Student: Which surface of the target, a Sel1 repeat-containing protein from Luteibacter, does this nanobody cover? Both chains are numbered sequentially, without an antibody scheme.

Target: MRQSRRSISSGRARTILLTILLCLGVPALKAQDVQQPASPPSDEQLASAKCISGMEKFLPGEYFYCLAAQSYGENKHRYAEKFFKEAAGWASKPAQYVLGVMALNGDQQPVNRPLALAWFALASERHTPRFQAPYDELKGQLSPAELAKADDYLDSMKKTYADAVAGPRAEQRYGDGVRRLVGAAASGTYCMEGVRDASQLAGVGSMDAGTISSMTSSCVPSQVVVKYVDSKAADVFEGWSGHVSVGAIDVVQ

Starting nanobody: QVQLQESGGGLVQPGSSLRLSCAASGFTFSNHNMHWVRQAPGKGPEWVSIISGDGSYTNYATSVKGRFSISRDNPSKTLYLQMNSLRPEDSAVYYCARFSPYIEPFAFLESGFGYRGQGTQVTVSS

Predicted complex (target, then binder):
Amino acid sequence: MRQSRRSISSGRARTILLTILLCLGVPALKAQDVQQPASPPSDEQLASAKCISGMEKFLPGEYFYCLAAQSYGENKHRYAEKFFKEAAGWASKPAQYVLGVMALNGDQQPVNRPLALAWFALASERHTPRFQAPYDELKGQLSPAELAKADDYLDSMKKTYADAVAGPRAEQRYGDGVRRLVGAAASGTYCMEGVRDASQLAGVGSMDAGTISSMTSSCVPSQVVVKYVDSKAADVFEGWSGHVSVGAIDVVQ
Amino acid sequence: QVQLQESGGGLVQPGSSLRLSCAASGFTFSNHNMHWVRQAPGKGPEWVSIISGDGSYTNYATSVKGRFSISRDNPSKTLYLQMNSLRPEDSAVYYCARFSPYIEPFAFLESGFGYRGQGTQVTVSS
């Protein structure tokens, strides 16, 4: 299911609100045509994803999420679910969200709204608005009995998927991988299957696209890999207070 | 046909308050959770707040919690957002929204908010 929505509104403050705007007469607000939201990816786009082999040594959550999305686009939803669960165990919030949607839609399982809410609770634990909204929507629909069941699911699932457990594991894998690569990499290369076009690594900072595009092999300078991985890690750990690079760290157990 | 129309936006100074309204028609308003979503220029939509159909459950994005208050009046099919202590980063087009009946796994806010109005502009200028 995909929906794209045009929003049509022309709003004008009533007389009382217009008097509150004392500094300048505000012209009647005309809603611009709201830019259409990006369409969800098609199954073909998902299936064509190129998952970079070797990335699992740094950011396994990203790698398994890619495999899950690819499998989902290939209509291999049983494999997709397994890969989403692997990614979720490496603190992938998008994977936890998709598992929630699969439970809500009855994909590879009967419809299970309490389980969906538990997945959305995990996905939204960093308070990212895109995950918070589906959590709150579903929570607003569930009966007290369904909420209690969701709490039971969540209590069990936290032991594997909550940031308190999965976050440190993912952070350590990232750090260990980068340290090994930096230590080995004086001027060496790292080979990453699935890199067909050096532009897949373009935009990772100091390397320009021209230099990267001249590398047609799956092996690239290790410093390019480090910059790419560090850029991805910043996204992966956004909003998680246990990330080591934060100067003042609040310890959460 | 579902229709939502936002109003009440304007240009205000930091620290000011505004109250947004949303007139709803074309569906049984009291049966549906309602949301506020905002979008700043060049950015994607940002969820702001929810209220359940009977009003018994509310929640807010961390960025607005404690400053914004969502409410609804089911007889008049009207949704409200009281915005206090406004900051420049609150500047955006504000939309009231209803969740669509199906959530697409790879399109979060877009598929989740299949019904929204044209929005009302809020500008907080220092």

Tutor: A mostly helical one. The binder's CDR3 lies across a largely hydrophobic patch around target Y72, V98 and V101, while CDR1, CDR2 and the framework meet the helix bearing D136 and E137. All structures and effects here are computed predictions, not measurements.

Student: Call the best design so far the parent sequence. After N33E, does the binder bind more or less avidly?

Tutor: Far less avidly, the prediction suggests. In CDR1, N33 hydrogen-bonds to the side chain and backbone of target E137 and touches G140. Glutamate probably sets like charges against each other, and the mutant has no reliable pose.

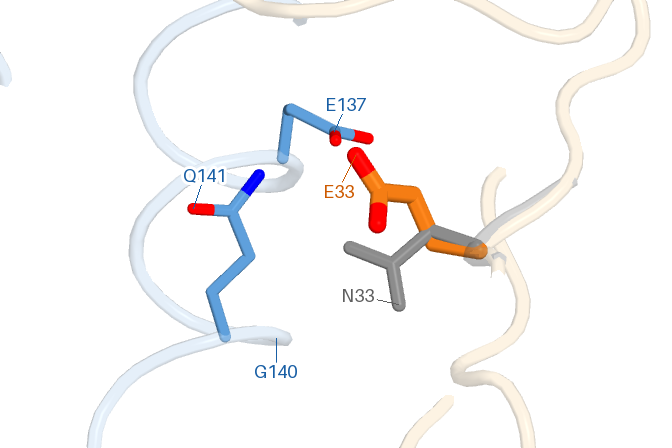
N33E laid onto the parent's pose near target E137, G140 and Q141, with the old side chain gray, the new one orange and target residues blue. Each close-up shows one of several predicted models, with close polar atoms joined by dashes; the text counts only contacts that most of the models share.

Student: Where does P105V stand relative to the parent sequence?

Tutor: Behind it in predicted binding. This CDR3 proline rests on target V101. Valine also reaches Y72 and V98, but the pose moves and binder Y57 loses target G140. Proline's rigidity may matter more than the added contacts.

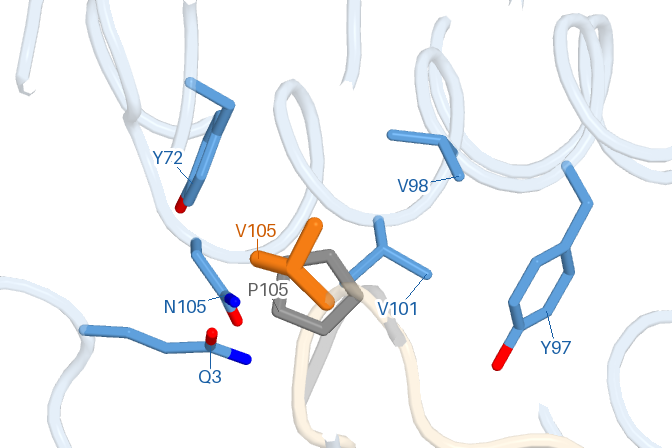
P105V with target Y72, V98 and V101.

Student: Does F99H raise, lower or preserve binding?

Tutor: It lowers predicted binding sharply. F99 in CDR3 lies against target E137, and the mutant cannot be placed with confidence. The smaller, more polar histidine presumably fills that space poorly.

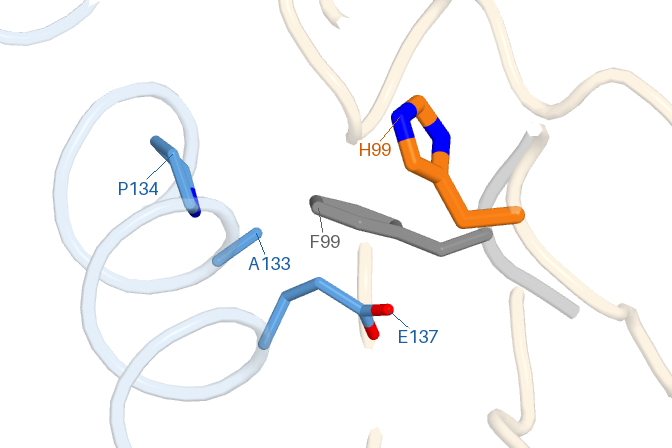
F99H with target A133, P134 and E137.

Student: Is Y115S worse at binding than the parent sequence?

Tutor: No, it is predicted to be equivalent. The pose shifts, but neither side chain at this end of CDR3 touches the target consistently. The parent keeps tyrosine.

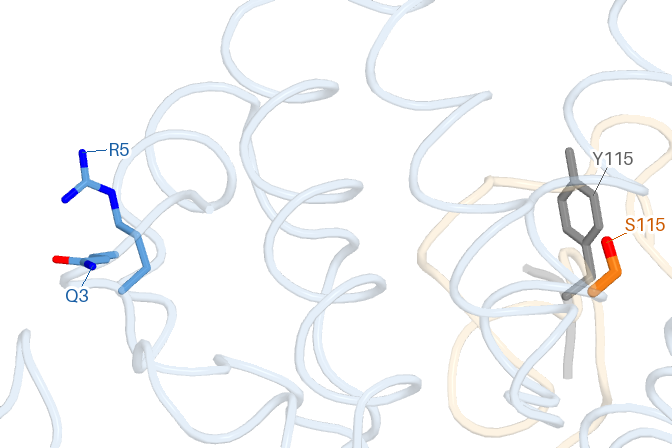
Y115S with target Q3 and R5.

Student: Is binding more or less avid after Y57N?

Tutor: Less avid, as modelled. Y57 in CDR2 hydrogen-bonds to target D136 and lies along K139 and G140. Asparagine is probably too short to do both, and the pose becomes uncertain.

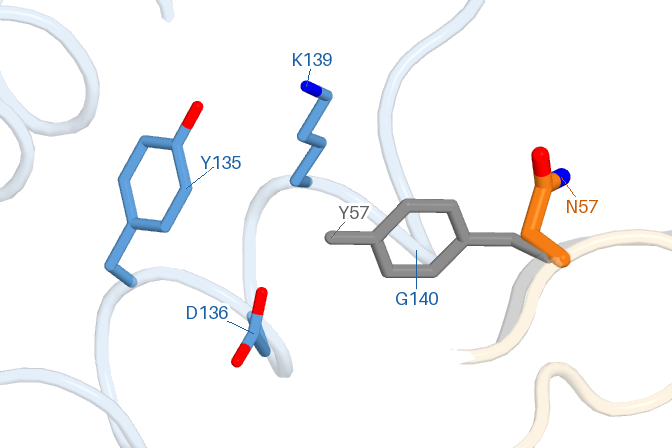
Y57N laid onto the parent's pose near target D136, K139 and G140.

Student: Where does E110V rank against the parent sequence?

Tutor: Far behind in the prediction, with no dependable pose. E110 in CDR3 only grazes target P37 and A38, so its contacts do not explain the loss.

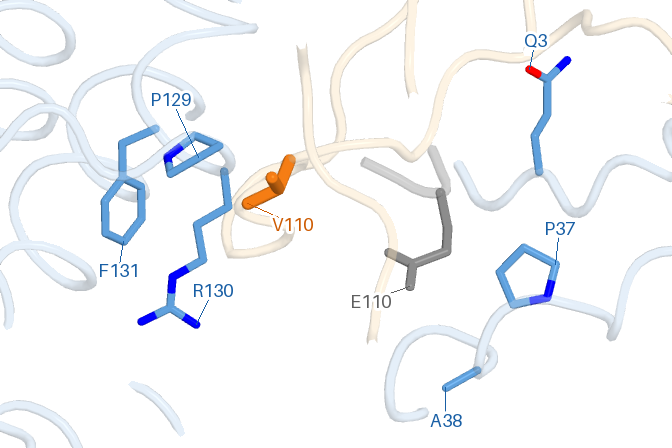
E110V laid onto the parent's pose near target P37, A38 and R130.

Student: What does F113E do to binding?

Tutor: It is expected to preserve it. The CDR3 phenylalanine just brushes target A133, while glutamate, in a shifted pose, brushes S7, V34 and Q36. Binder F99 also loses target E137. The mutation is not kept.

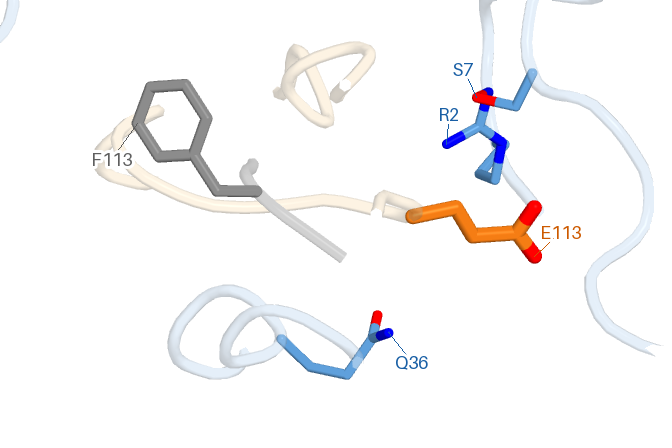
F113E with the old binder laid onto the new pose, near target R2, S7 and Q36.

Student: Is F106Y a worse binder than the parent sequence?

Tutor: Yes, far worse by prediction, and its placement is unreliable. F106 in CDR3 nestles among target P41, L46, A69, Y72, F84 and V98. This largely nonpolar pocket probably has no room or hydrogen-bond partner for an added hydroxyl.

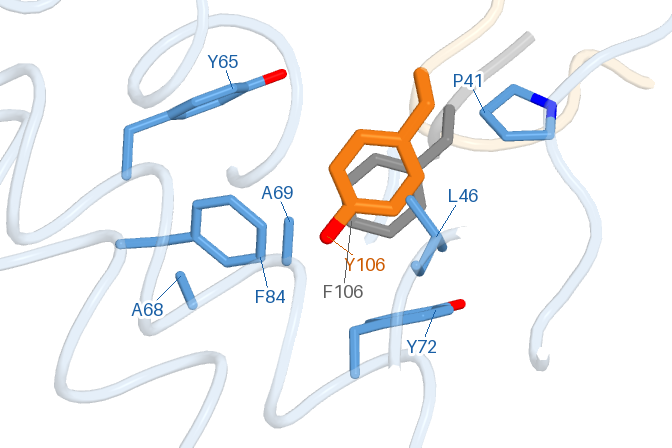
F106Y with target P41, L46, A69, Y72 and F84.

Student: After F108D, does the nanobody hold on more or less avidly?

Tutor: Much less avidly, in the model. F108 in CDR3 leans on target Y97, R130 and F131, whereas aspartate yields no trustworthy pose. Placing a charge beside those aromatic rings may be costly.

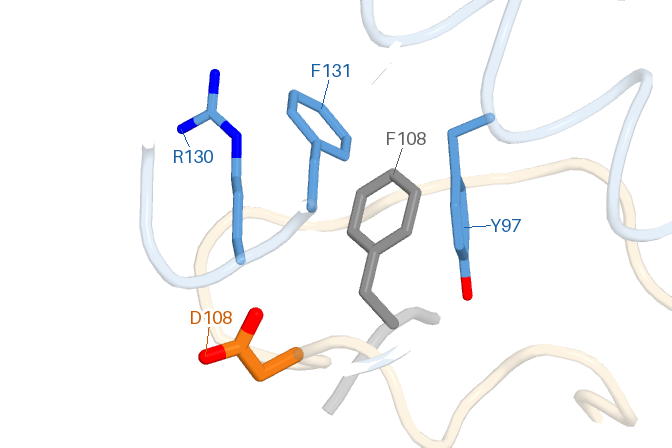
F108D with target Y97, R130 and F131.

Student: How does Y57T compare with the parent sequence?

Tutor: Its computed binding falls far behind, with no convincing pose. Threonine has a hydroxyl but little reach. As with asparagine, the likely loss is tyrosine's ability to bond to target D136 while covering K139 and G140.

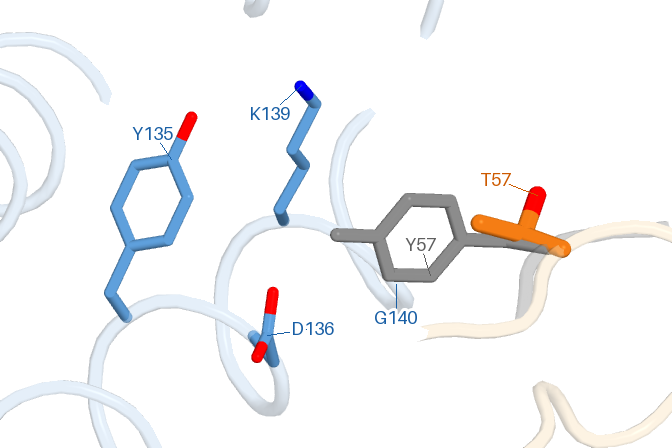
Y57T laid onto the parent's pose near target D136, K139 and G140.

Student: Does Y102R raise binding, lower it or leave it alone?

Tutor: It raises predicted binding greatly, and this mutant becomes the parent sequence. Y102 in CDR3 hydrogen-bonds to target N105, which arginine only skims. The pose shifts and binder Y57 loses target G140, so the contacts leave the gain unexplained.

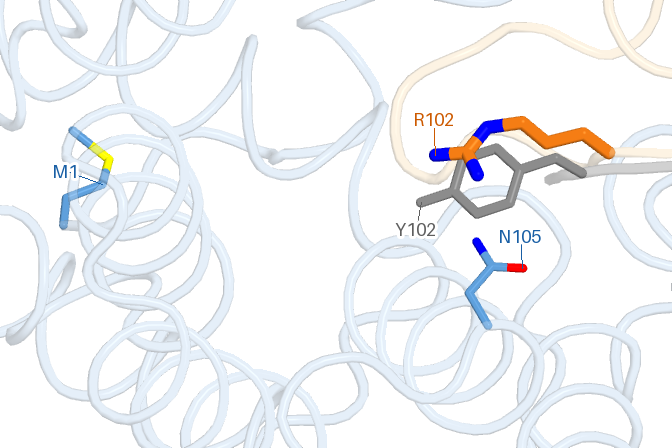
Y102R with target M1 and N105.

Student: Is F108S worse than this new parent?

Tutor: No, it is predicted to be better, and it is carried forward. In this parent, F108 no longer has a steady partner. Serine grazes target A38, while binder I103 gains target Y97 and binder L109 gains target P129. A small, neutral residue may let the loop settle. Aspartate's result comes from a different parent, so charge need not be the whole difference.

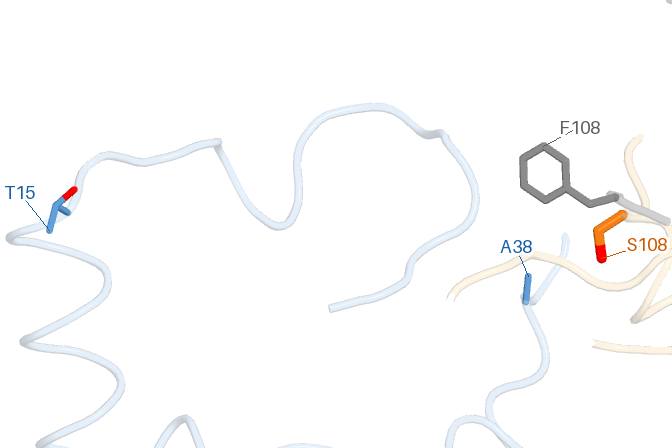
F108S with target T15 and A38.

Student: Does G112L make binding more or less avid?

Tutor: Apparently neither, as modelled binding is about unchanged. Leucine reaches target R130 and P134, where this CDR3 glycine has no lasting contact, but binder E110 loses target P37. The effects may cancel, and glycine stays.

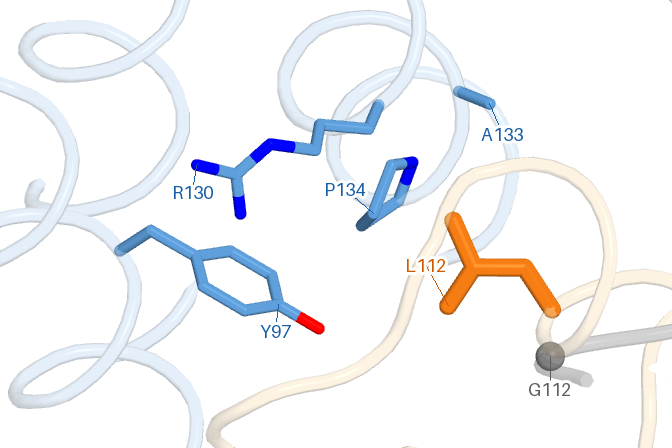
G112L with target Y97, R130, A133 and P134.

Student: Where does R102K stand?

Tutor: Level with the parent sequence in the prediction, so arginine stays. Arginine now rests against target N105, and lysine touches it lightly in a shifted pose. Either long, positive side chain seems to suit the position.

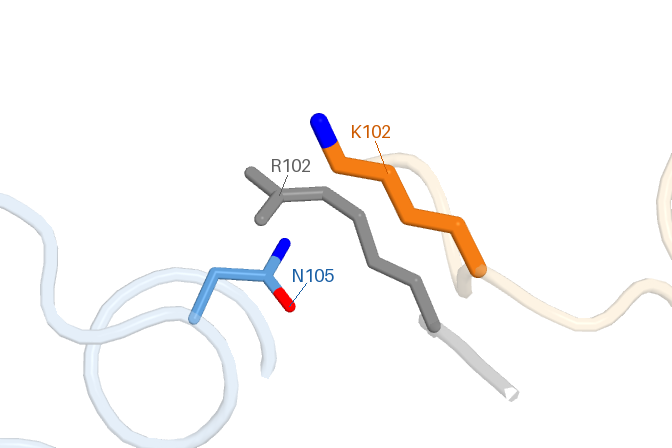
R102K with target N105.

Student: Does S111Q raise, lower or preserve binding?

Tutor: It raises computed binding and joins the parent sequence. S111 in CDR3 scarcely reaches target A38 and P40, while glutamine sits against S39 and P40. Its extra length probably bridges the gap to this target loop.

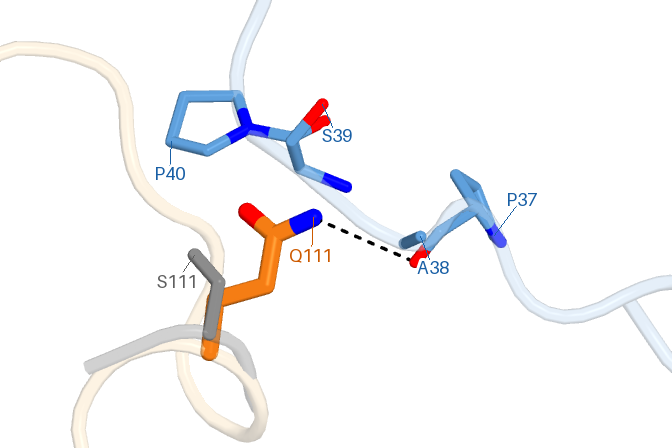
S111Q with target P37, A38, S39 and P40.

Student: Is H35G worse at binding than that parent?

Tutor: Yes, it is predicted to be far worse. H35 in CDR1 hydrogen-bonds to target E137, and glycine has no side chain to do so. The pose moves, and although binder P101 picks up E137, binder N33 loses its packing there and framework W47 leaves target Q132 and A133. Histidine seems to help seat this whole face.

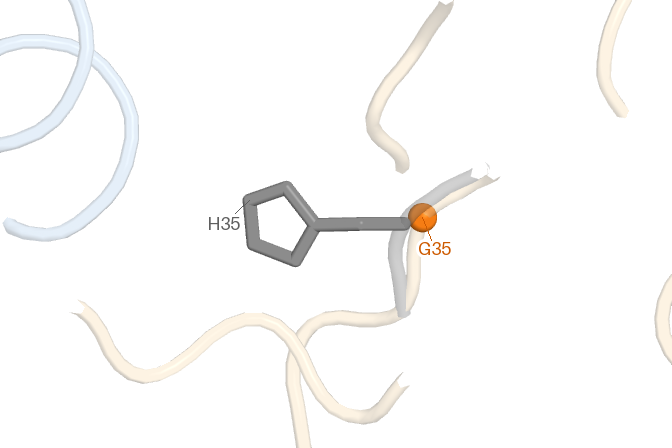
H35G with the old binder laid onto the new pose.

Student: Which design ranks highest overall?

Tutor: Y102R/F108S/S111Q, which is predicted to bind far better than the start and has a confidently modelled interface.

Its sequence: QVQLQESGGGLVQPGSSLRLSCAASGFTFSNHNMHWVRQAPGKGPEWVSIISGDGSYTNYATSVKGRFSISRDNPSKTLYLQMNSLRPEDSAVYYCARFSPRIEPFASLEQGFGYRGQGTQVTVSS

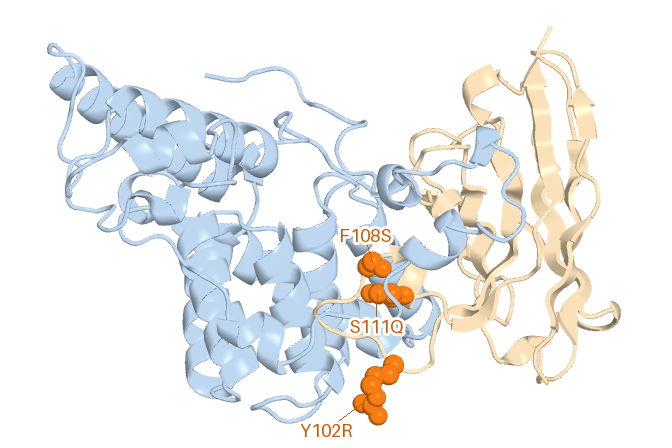
The final complex, with the target pale blue, the binder pale orange and the Y102R/F108S/S111Q side chains as orange spheres.

Student: What does this target want from a binder?

Tutor: The predictions favor hydrogen-bond donors facing its acidic helix: binder N33 and H35 for target E137, and binder Y57 and N59 for target D136, with the binder's W47 and F99 rings packed alongside. The case for N59 and W47 rests on contacts alone. At the hydrophobic patch, they favor proline at binder position 105 and phenylalanine at 106. Elsewhere in CDR3, they favor arginine or lysine at 102, serine at 108 once R102 is present, and glutamine at 111 to reach target S39 and P40. Binder positions 112, 113 and 115 each tolerate the one substitution tried.

The mutations to avoid in the binder are an acidic residue at 33 or 108, a shorter side chain at 35 or 57, a more polar ring at 99 or 106, and valine in place of P105 or E110.